The target is a 3-keto-5-aminohexanoate cleavage protein from the Terrabacteria group, and the binder is a helical, 72-residue minibinder.

Target sequence: MNQTRIGLQVTLNGDLTKAAHVAVPVSVEELARDAAACVAAGARAIHLHPRDAEGRERLNAEIVDAVVMKVRNACGVPVGVSTGAWIEPDLVRRLDLVRAWRTPDYASVNMSEPGAQEVMMALIQAGIGIEAGVWTVEDAERLAASGLGGQVTRILVEPVAVSAANALGLVEDIHRALDRLGLTAPRLQHGDGEATWVLLTDAIRRGLDTRIGLEDTLYEPSGERTTGNASLVRAAVSLGAGTV

Starting binder: DIYEEMLDHYDGSLRGAFRIFYIFYYAFERALARGDRARVRRVRRAARRLFRRLERLGYRGLARYLAALLRR

The two are predicted to dock like this:
Amino acid sequence: MNQTRIGLQVTLNGDLTKAAHVAVPVSVEELARDAAACVAAGARAIHLHPRDAEGRERLNAEIVDAVVMKVRNACGVPVGVSTGAWIEPDLVRRLDLVRAWRTPDYASVNMSEPGAQEVMMALIQAGIGIEAGVWTVEDAERLAASGLGGQVTRILVEPVAVSAANALGLVEDIHRALDRLGLTAPRLQHGDGEATWVLLTDAIRRGLDTRIGLEDTLYEPSGERTTGNASLVRAAVSLGAGTV
Amino acid sequence: DIYEEMLDHYDGSLRGAFRIFYIFYYAFERALARGDRARVRRVRRAARRLFRRLERLGYRGLARYLAALLRR
């Protein structure tokens, strides 16, 4: 049911620790502060990975729900989390954890992961929106074959482990597959690593939502090391992200 | 080869390992179903390279788990 474009999502931490960058928010207080700063800079939605007291990614509802509530309270925009299989590789346990969630506005589900359809059903039953992660043409086919493509909040066009030189061709192939398959949910396109900025600027050219954050890059468009999430959001806005 | 190129861009993270592995896993399954033996060999070779890298990074249990998923 959610058809609203979000323009620009900020991806606060992913699986990173402060060893990767001192500005990576880990604690709930750090996440809330960074989210508020990024919304003030132009982000309209949050993606984050909840952490326990030791900084480890967790899917436990008591942690997920507390983090989401604190962050949403601080920033006033939708907050989403990951269901990534690396966080809990045992599908039965991962499903049990996700079924207990009450507060996320949305959650990402990687279509390449075994059990993606079951995770999507769990989210639908919990009333939580779905970001369907599409890394490849085959993932677009999996989303269509699931029969759930009409029930996702948005489709993430997000090729994995690609060079900047190959990134544009891969997203073109994914978009063509999504079109051919009749998948009409709103699209958010982004990259990571060296593909980050080229895919963000291509998303803007296509009139799509996009995302930016320490999860995806530690570097400004200039190639200089960023000071943090808010600086990355400001850079994305200056390139045209967030206009709806 | 696209699979070897993906490994060149692997960032050493657990998340990155799962992302690359599942792309390999489904490429392997599709190649088997189509009888594309050359692609099966290419994907299997790239997957072994990923597993060796995981072992060097200290993820020995994960490497064994993922290798078992590719056995057929």

The site consists mostly of target loops, mixing nonpolar surfaces (W86, W135, V160, A161) with charged residues (D15, D192, R211, E215). All structures and binding outcomes here are computed predictions, not measurements. Each candidate makes swaps in the parent sequence, the best binder so far.

## Candidate 1

Q: Binder R15 touches target W86 and pairs with E215 near R211, while binder Y26 rests on target S112 and R142. How do R15->Q and Y26->W alter recognition?

A: Predicted recognition improves greatly, and both swaps are kept. Q15 hydrogen-bonds to target E215 and, through its backbone, D15. W26 adds a hydrogen bond to the target's S112 backbone. These bonds and reduced repulsion from R211 may all help, but neither swap is isolated.

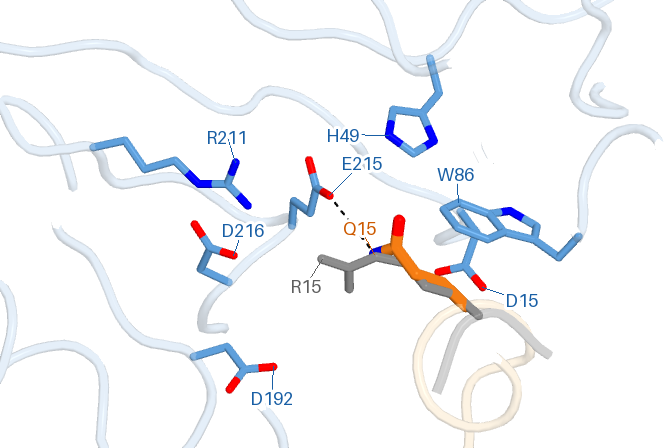
R15->Q, with the old side chain gray, the new one orange, and target residues including D15, R211 and E215 blue. The close-ups each come from a single predicted structure, whose polar contacts are dashed; the discussion ignores those that don't recur across predictions.

## Candidate 2

Q: Binder Q15 bonds to target E215, and binder Y22 lies against target S112, E113 and P114. Are Q15->K and Y22->L favourable?

A: No, they are predicted to be strongly unfavourable. K15 forms a salt bridge with E215 but puts positive charge near target R211. L22 trades P114 for target W135, and binder W26 stops packing against S112. Both repulsion and poorer packing are plausible causes.

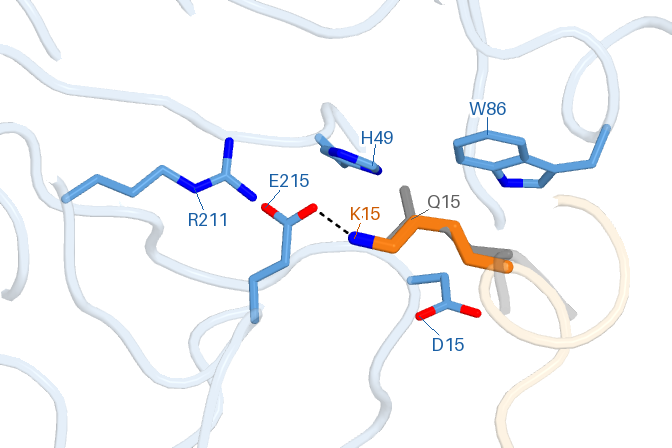
Q15->K beside target D15, R211 and E215.

## Candidate 3

Q: Binder I20 sits against target A161. Is I20->L beneficial, detrimental or neutral?

A: Detrimental, by prediction. L20 only grazes A161, suggesting that isoleucine's branching fits this spot better.

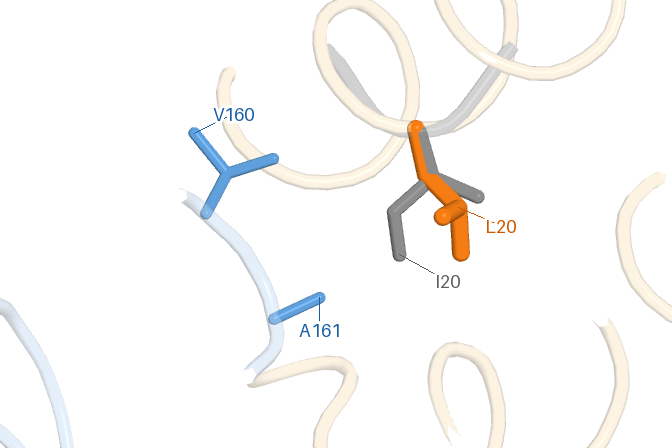
I20->L with target V160 and A161.

## Candidate 4

Q: Binder E5 brushes target A161 and N166, and binder Y22 covers target S112 through P114. What do E5->A and Y22->F do to recognition?

A: Modelled recognition is about the same, so the parent sequence stays. A5 makes no lasting contact, while F22 keeps all three partners. The tyrosine hydroxyl appears dispensable.

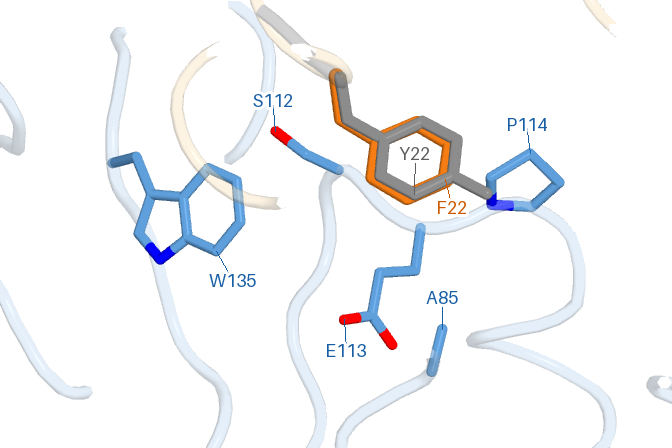
Y22->F with target S112, E113 and P114.

## Candidate 5

Q: Binder M6 touches target A161, and binder I23 touches target W135, T136 and V160. Would M6->V and I23->W favour binding?

A: They are predicted to be neutral and are not kept. V6 retains A161, and W23 meets V160 and A161. Binder R19 gains a bond to the target's P159 backbone, while binder H9 loses packing on target A161 through S163. Gains and losses may cancel.

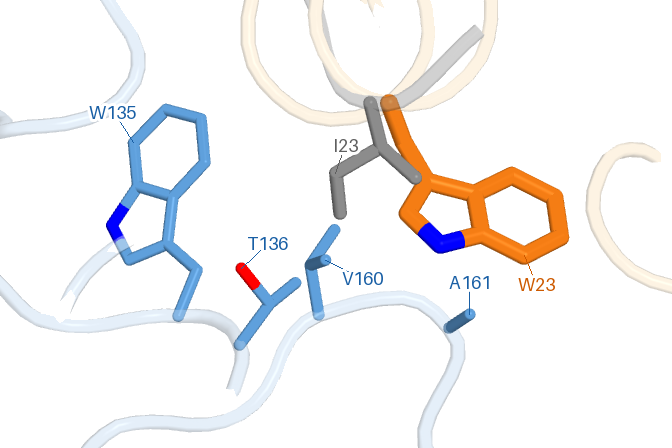
I23->W among target W135, T136, V160 and A161.

## Candidate 6

Q: Binder Q15 engages target D15, W86 and E215, and binder F18 rests on target A85 and W86. Which label fits Q15->H with F18->I: beneficial, detrimental or neutral?

A: Strongly detrimental, as computed. H15 keeps only its backbone bond to D15, and I18 reaches only W86. Losing the E215 bond and coverage around W86 probably matters, though each swap's share is unknown.

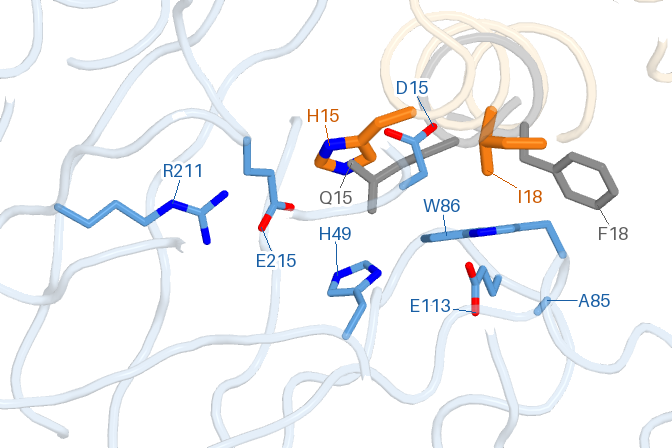
Q15->H and F18->I with target D15, A85, W86 and E215.

## Candidate 7

Q: Binder M6 meets target A161, and binder I23 spans target W135, T136 and V160. How do M6->Y and I23->T affect recognition?

A: Predicted recognition worsens sharply. Y6 still meets A161, but T23 scarcely reaches V160, and binder W26 loses packing against target S112. Small, polar threonine may suit this largely nonpolar patch poorly, although Y6 could also contribute.

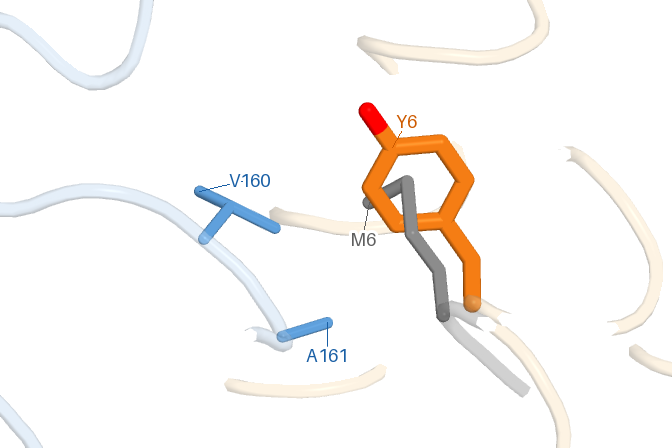
M6->Y beside target V160 and A161.

## Candidate 8

Q: Binder E5, on the first helix, only skims target A161 and N166. Is E5->S a favourable change?

A: It is predicted to be neither favourable nor harmful, and the parent sequence stands. S5 has no stable contact, so the glutamate was probably contributing little.

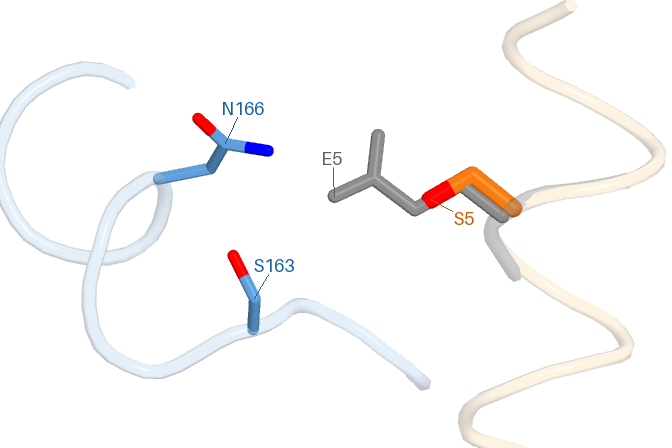
E5->S with target S163 and N166.

## Candidate 9

Q: Binder E5 lightly touches target A161 and N166, while binder R19 lies on target W135 and V160 and forms a salt bridge with D192. Are E5->D and R19->K beneficial, detrimental or neutral?

A: Beneficial, by prediction, and both enter the parent sequence. D5 hydrogen-bonds to target S163 and N166. K19 gives up the salt bridge but adds packing against target W86. The shorter aspartate may place its carboxylate better, though either swap could drive the gain.

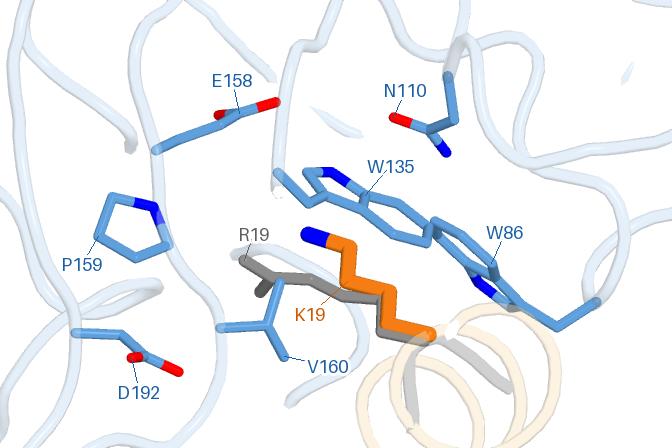
R19->K among target W86, W135, V160 and D192.

## Candidate 10

Q: Binder S13, in a loop, grazes target D15. Binder L14 touches target W86 and bonds to D15 through its backbone. How does recognition respond to S13->E and L14->V?

A: It becomes much worse in the model. Both new residues make backbone bonds to D15, and V14 still meets W86, but binder D5 loses its hydrogen bonds. An acid beside D15, or the shorter valine, may shift the binder.

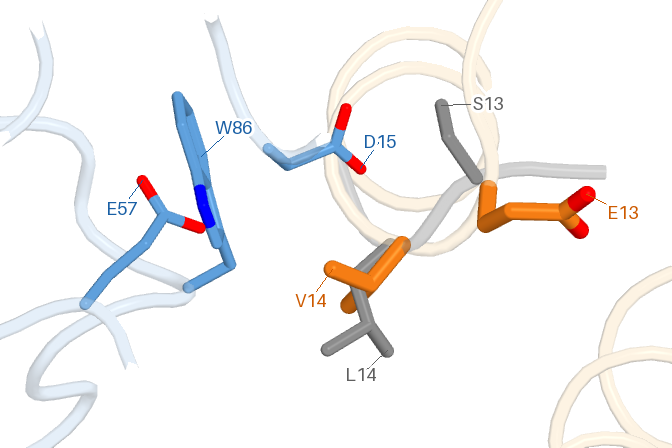
S13->E and L14->V with target D15, E57 and W86.

## Candidate 11

Q: Binder Q15 bonds to target D15 and E215, and binder Y22 contacts target S112 through P114. Could you say whether Q15->R and Y22->F are favourable?

A: No, the prediction is strongly unfavourable. R15 forms salt bridges with D15 and E215 but sits near target R211, and binder positions 14 and 15 lose their backbone bonds to D15. F22 keeps its contacts and was tolerated in candidate 4, making arginine the likelier cause.

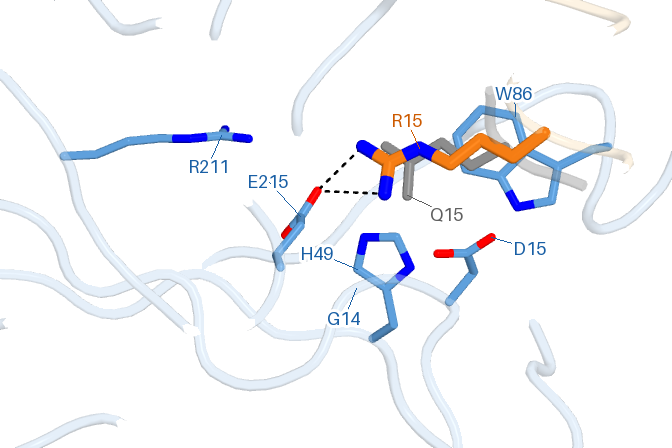
Q15->R with target D15, W86, R211 and E215.

## Candidate 12

Q: Binder H9 contacts target A161 through S163 and E194, and binder Q15 bonds to target E215. Are H9->R and Q15->F beneficial, detrimental or neutral?

A: Highly detrimental, as modelled. R9 pairs with E194 but packs only against S163, F15 cannot bond to E215, and binder D5 loses its hydrogen bonds. New salt bridges, including binder K19 to target D192, apparently fail to compensate.

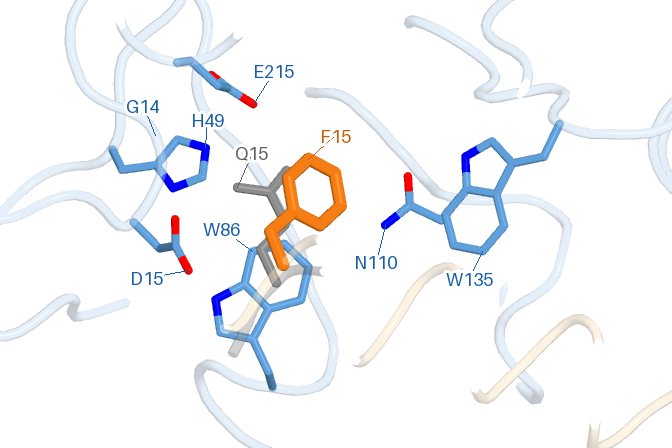
Q15->F with target D15, W86 and E215.

## Candidate 13

Q: Binder Y65, on the fourth helix, leans on target P89. How does Y65->R alter recognition?

A: Predicted recognition improves, and the swap is carried forward. R65 has no lasting target contact, so local contacts do not explain the gain. Binder I2 and M6 newly meet target L170 and V162, respectively, perhaps reflecting a shifted pose.

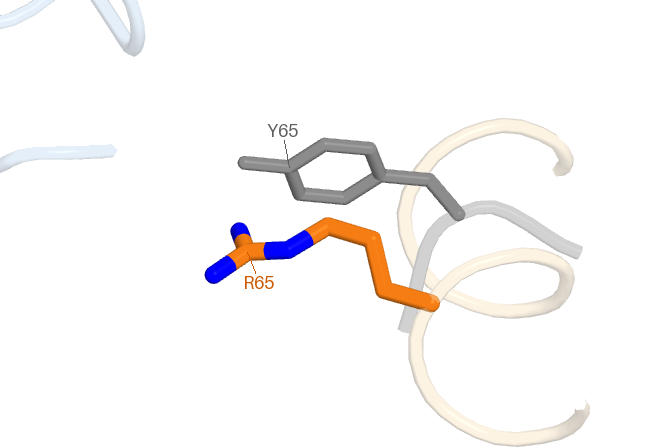
Y65->R, with the old binder laid onto the new pose and no target residue close enough to draw.

## Candidate 14

Q: Binder G16, on the second helix, makes no consistent target contact. Does G16->T favour binding?

A: The computed effect is neutral, and glycine stays. T16 just brushes target V160, A161 and D192, probably too lightly to matter.

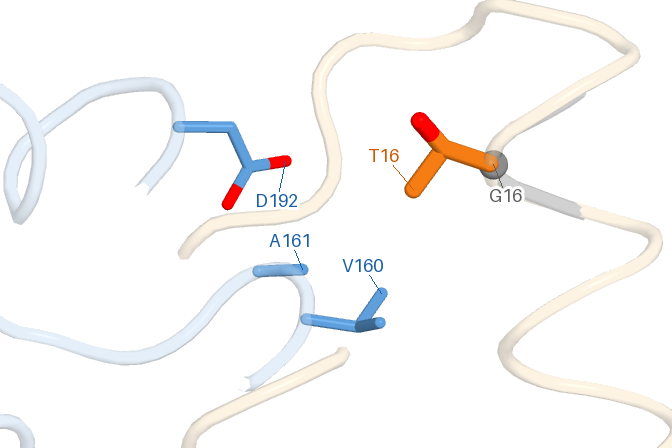
G16->T near target V160, A161 and D192.

## Candidate 15

Q: Binder Y22 lies across target S112, E113 and P114. Is Y22->L alone beneficial, detrimental or neutral?

A: Detrimental, by prediction. L22 again exchanges P114 for target W135, and binder I2 loses target N166 and L170. Since phenylalanine keeps the P114 contact, an aromatic ring seems to suit this surface.

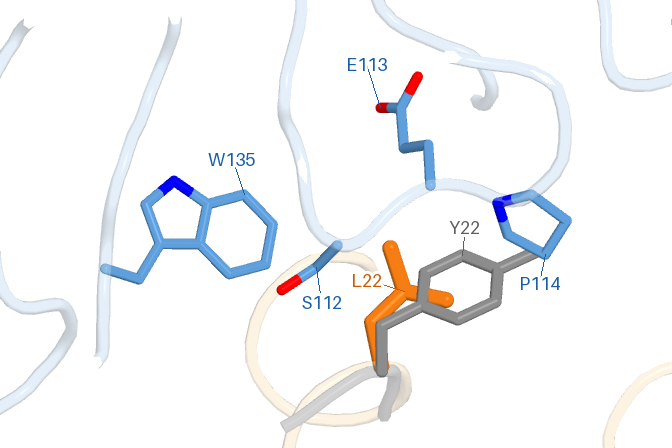
Y22->L with target S112, E113, P114 and W135.

## Candidate 16

Q: Binder E29, on the second helix, has no stable partner on the target. What does E29->D do to recognition?

A: Modelled recognition is essentially unchanged, and the swap is not kept. D29 also lacks a partner, so the target probably sees little difference.

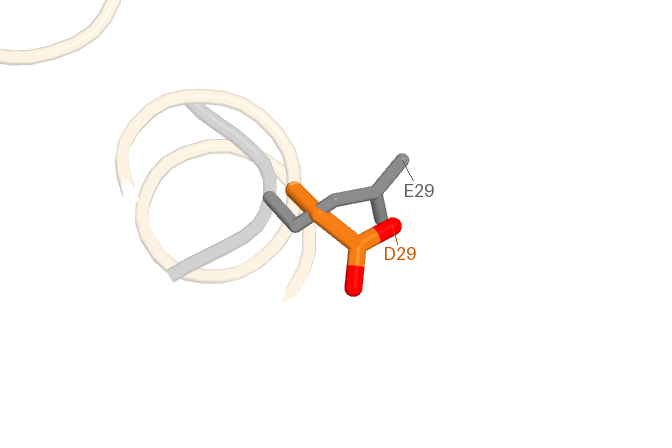
E29->D, with no target residue near enough to show.

## Candidate 17

Q: Binder Q15 touches target W86 and bonds to D15 and E215. Is Q15->L favourable?

A: No, it is predicted to be unfavourable. L15 packs against D15 and W86 but loses both hydrogen bonds. This single swap suggests that glutamine's polar amide matters beyond filling space.

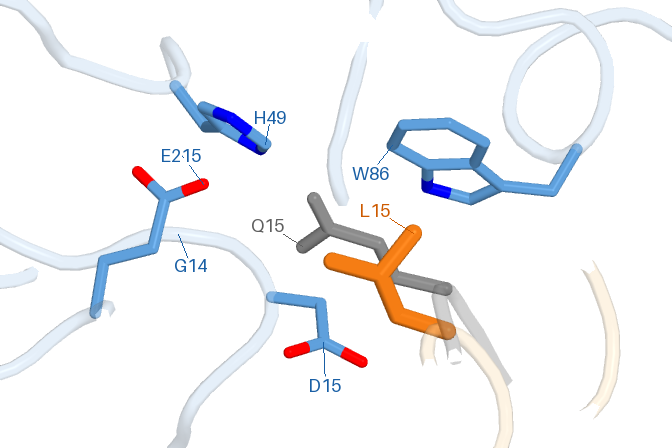
Q15->L with target D15, W86 and E215.

## What the predictions favour

The best design is candidate 13, which carries E5->D, R15->Q, R19->K, Y26->W and Y65->R. It is predicted to bind far better than the start, with a confidently modelled interface.

Final binder: DIYEDMLDHYDGSLQGAFKIFYIFYWAFERALARGDRARVRRVRRAARRLFRRLERLGYRGLARRLAALLRR

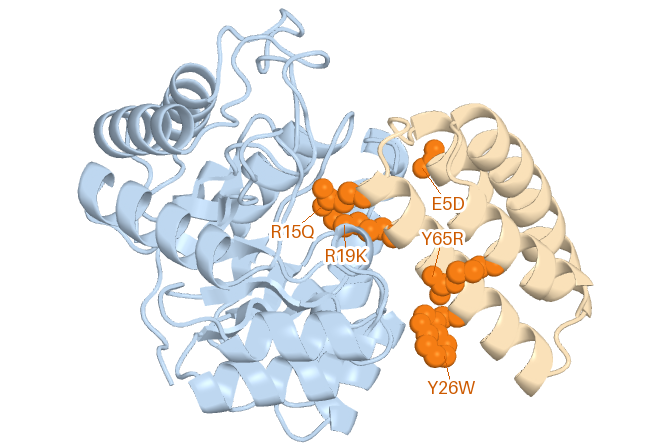
The final complex, with the target pale blue, the binder pale orange and side chains that differ from the start as orange spheres.

The binder's second helix carries most of the interface. The predictions favour glutamine at position 15, a neutral side chain that bonds to target E215 without bringing positive charge near R211. Binder L14, F18 and K19 cover target W86. Position 22 prefers an aromatic ring, and position 20 favours isoleucine over leucine. Position 23 appears to want a sizeable nonpolar residue near target V160, while binder W26 offers both packing and a hydrogen bond at target S112.

On the first helix, the favoured design has a short acid at position 5 bonding to target S163 and N166, supported by binder I2, M6 and H9. Away from the contacts, arginine is preferred to tyrosine at position 65, for unclear reasons.

The predictions argue against leucine at binder positions 15, 20 and 22. With less certainty, because these swaps came in pairs, they also discourage positive or aromatic residues at 15, an acid at 13, arginine at 9, tyrosine at 6, and smaller side chains at 14, 18 or 23. Overall, they favour well-placed hydrogen bonds and close packing over extra salt bridges.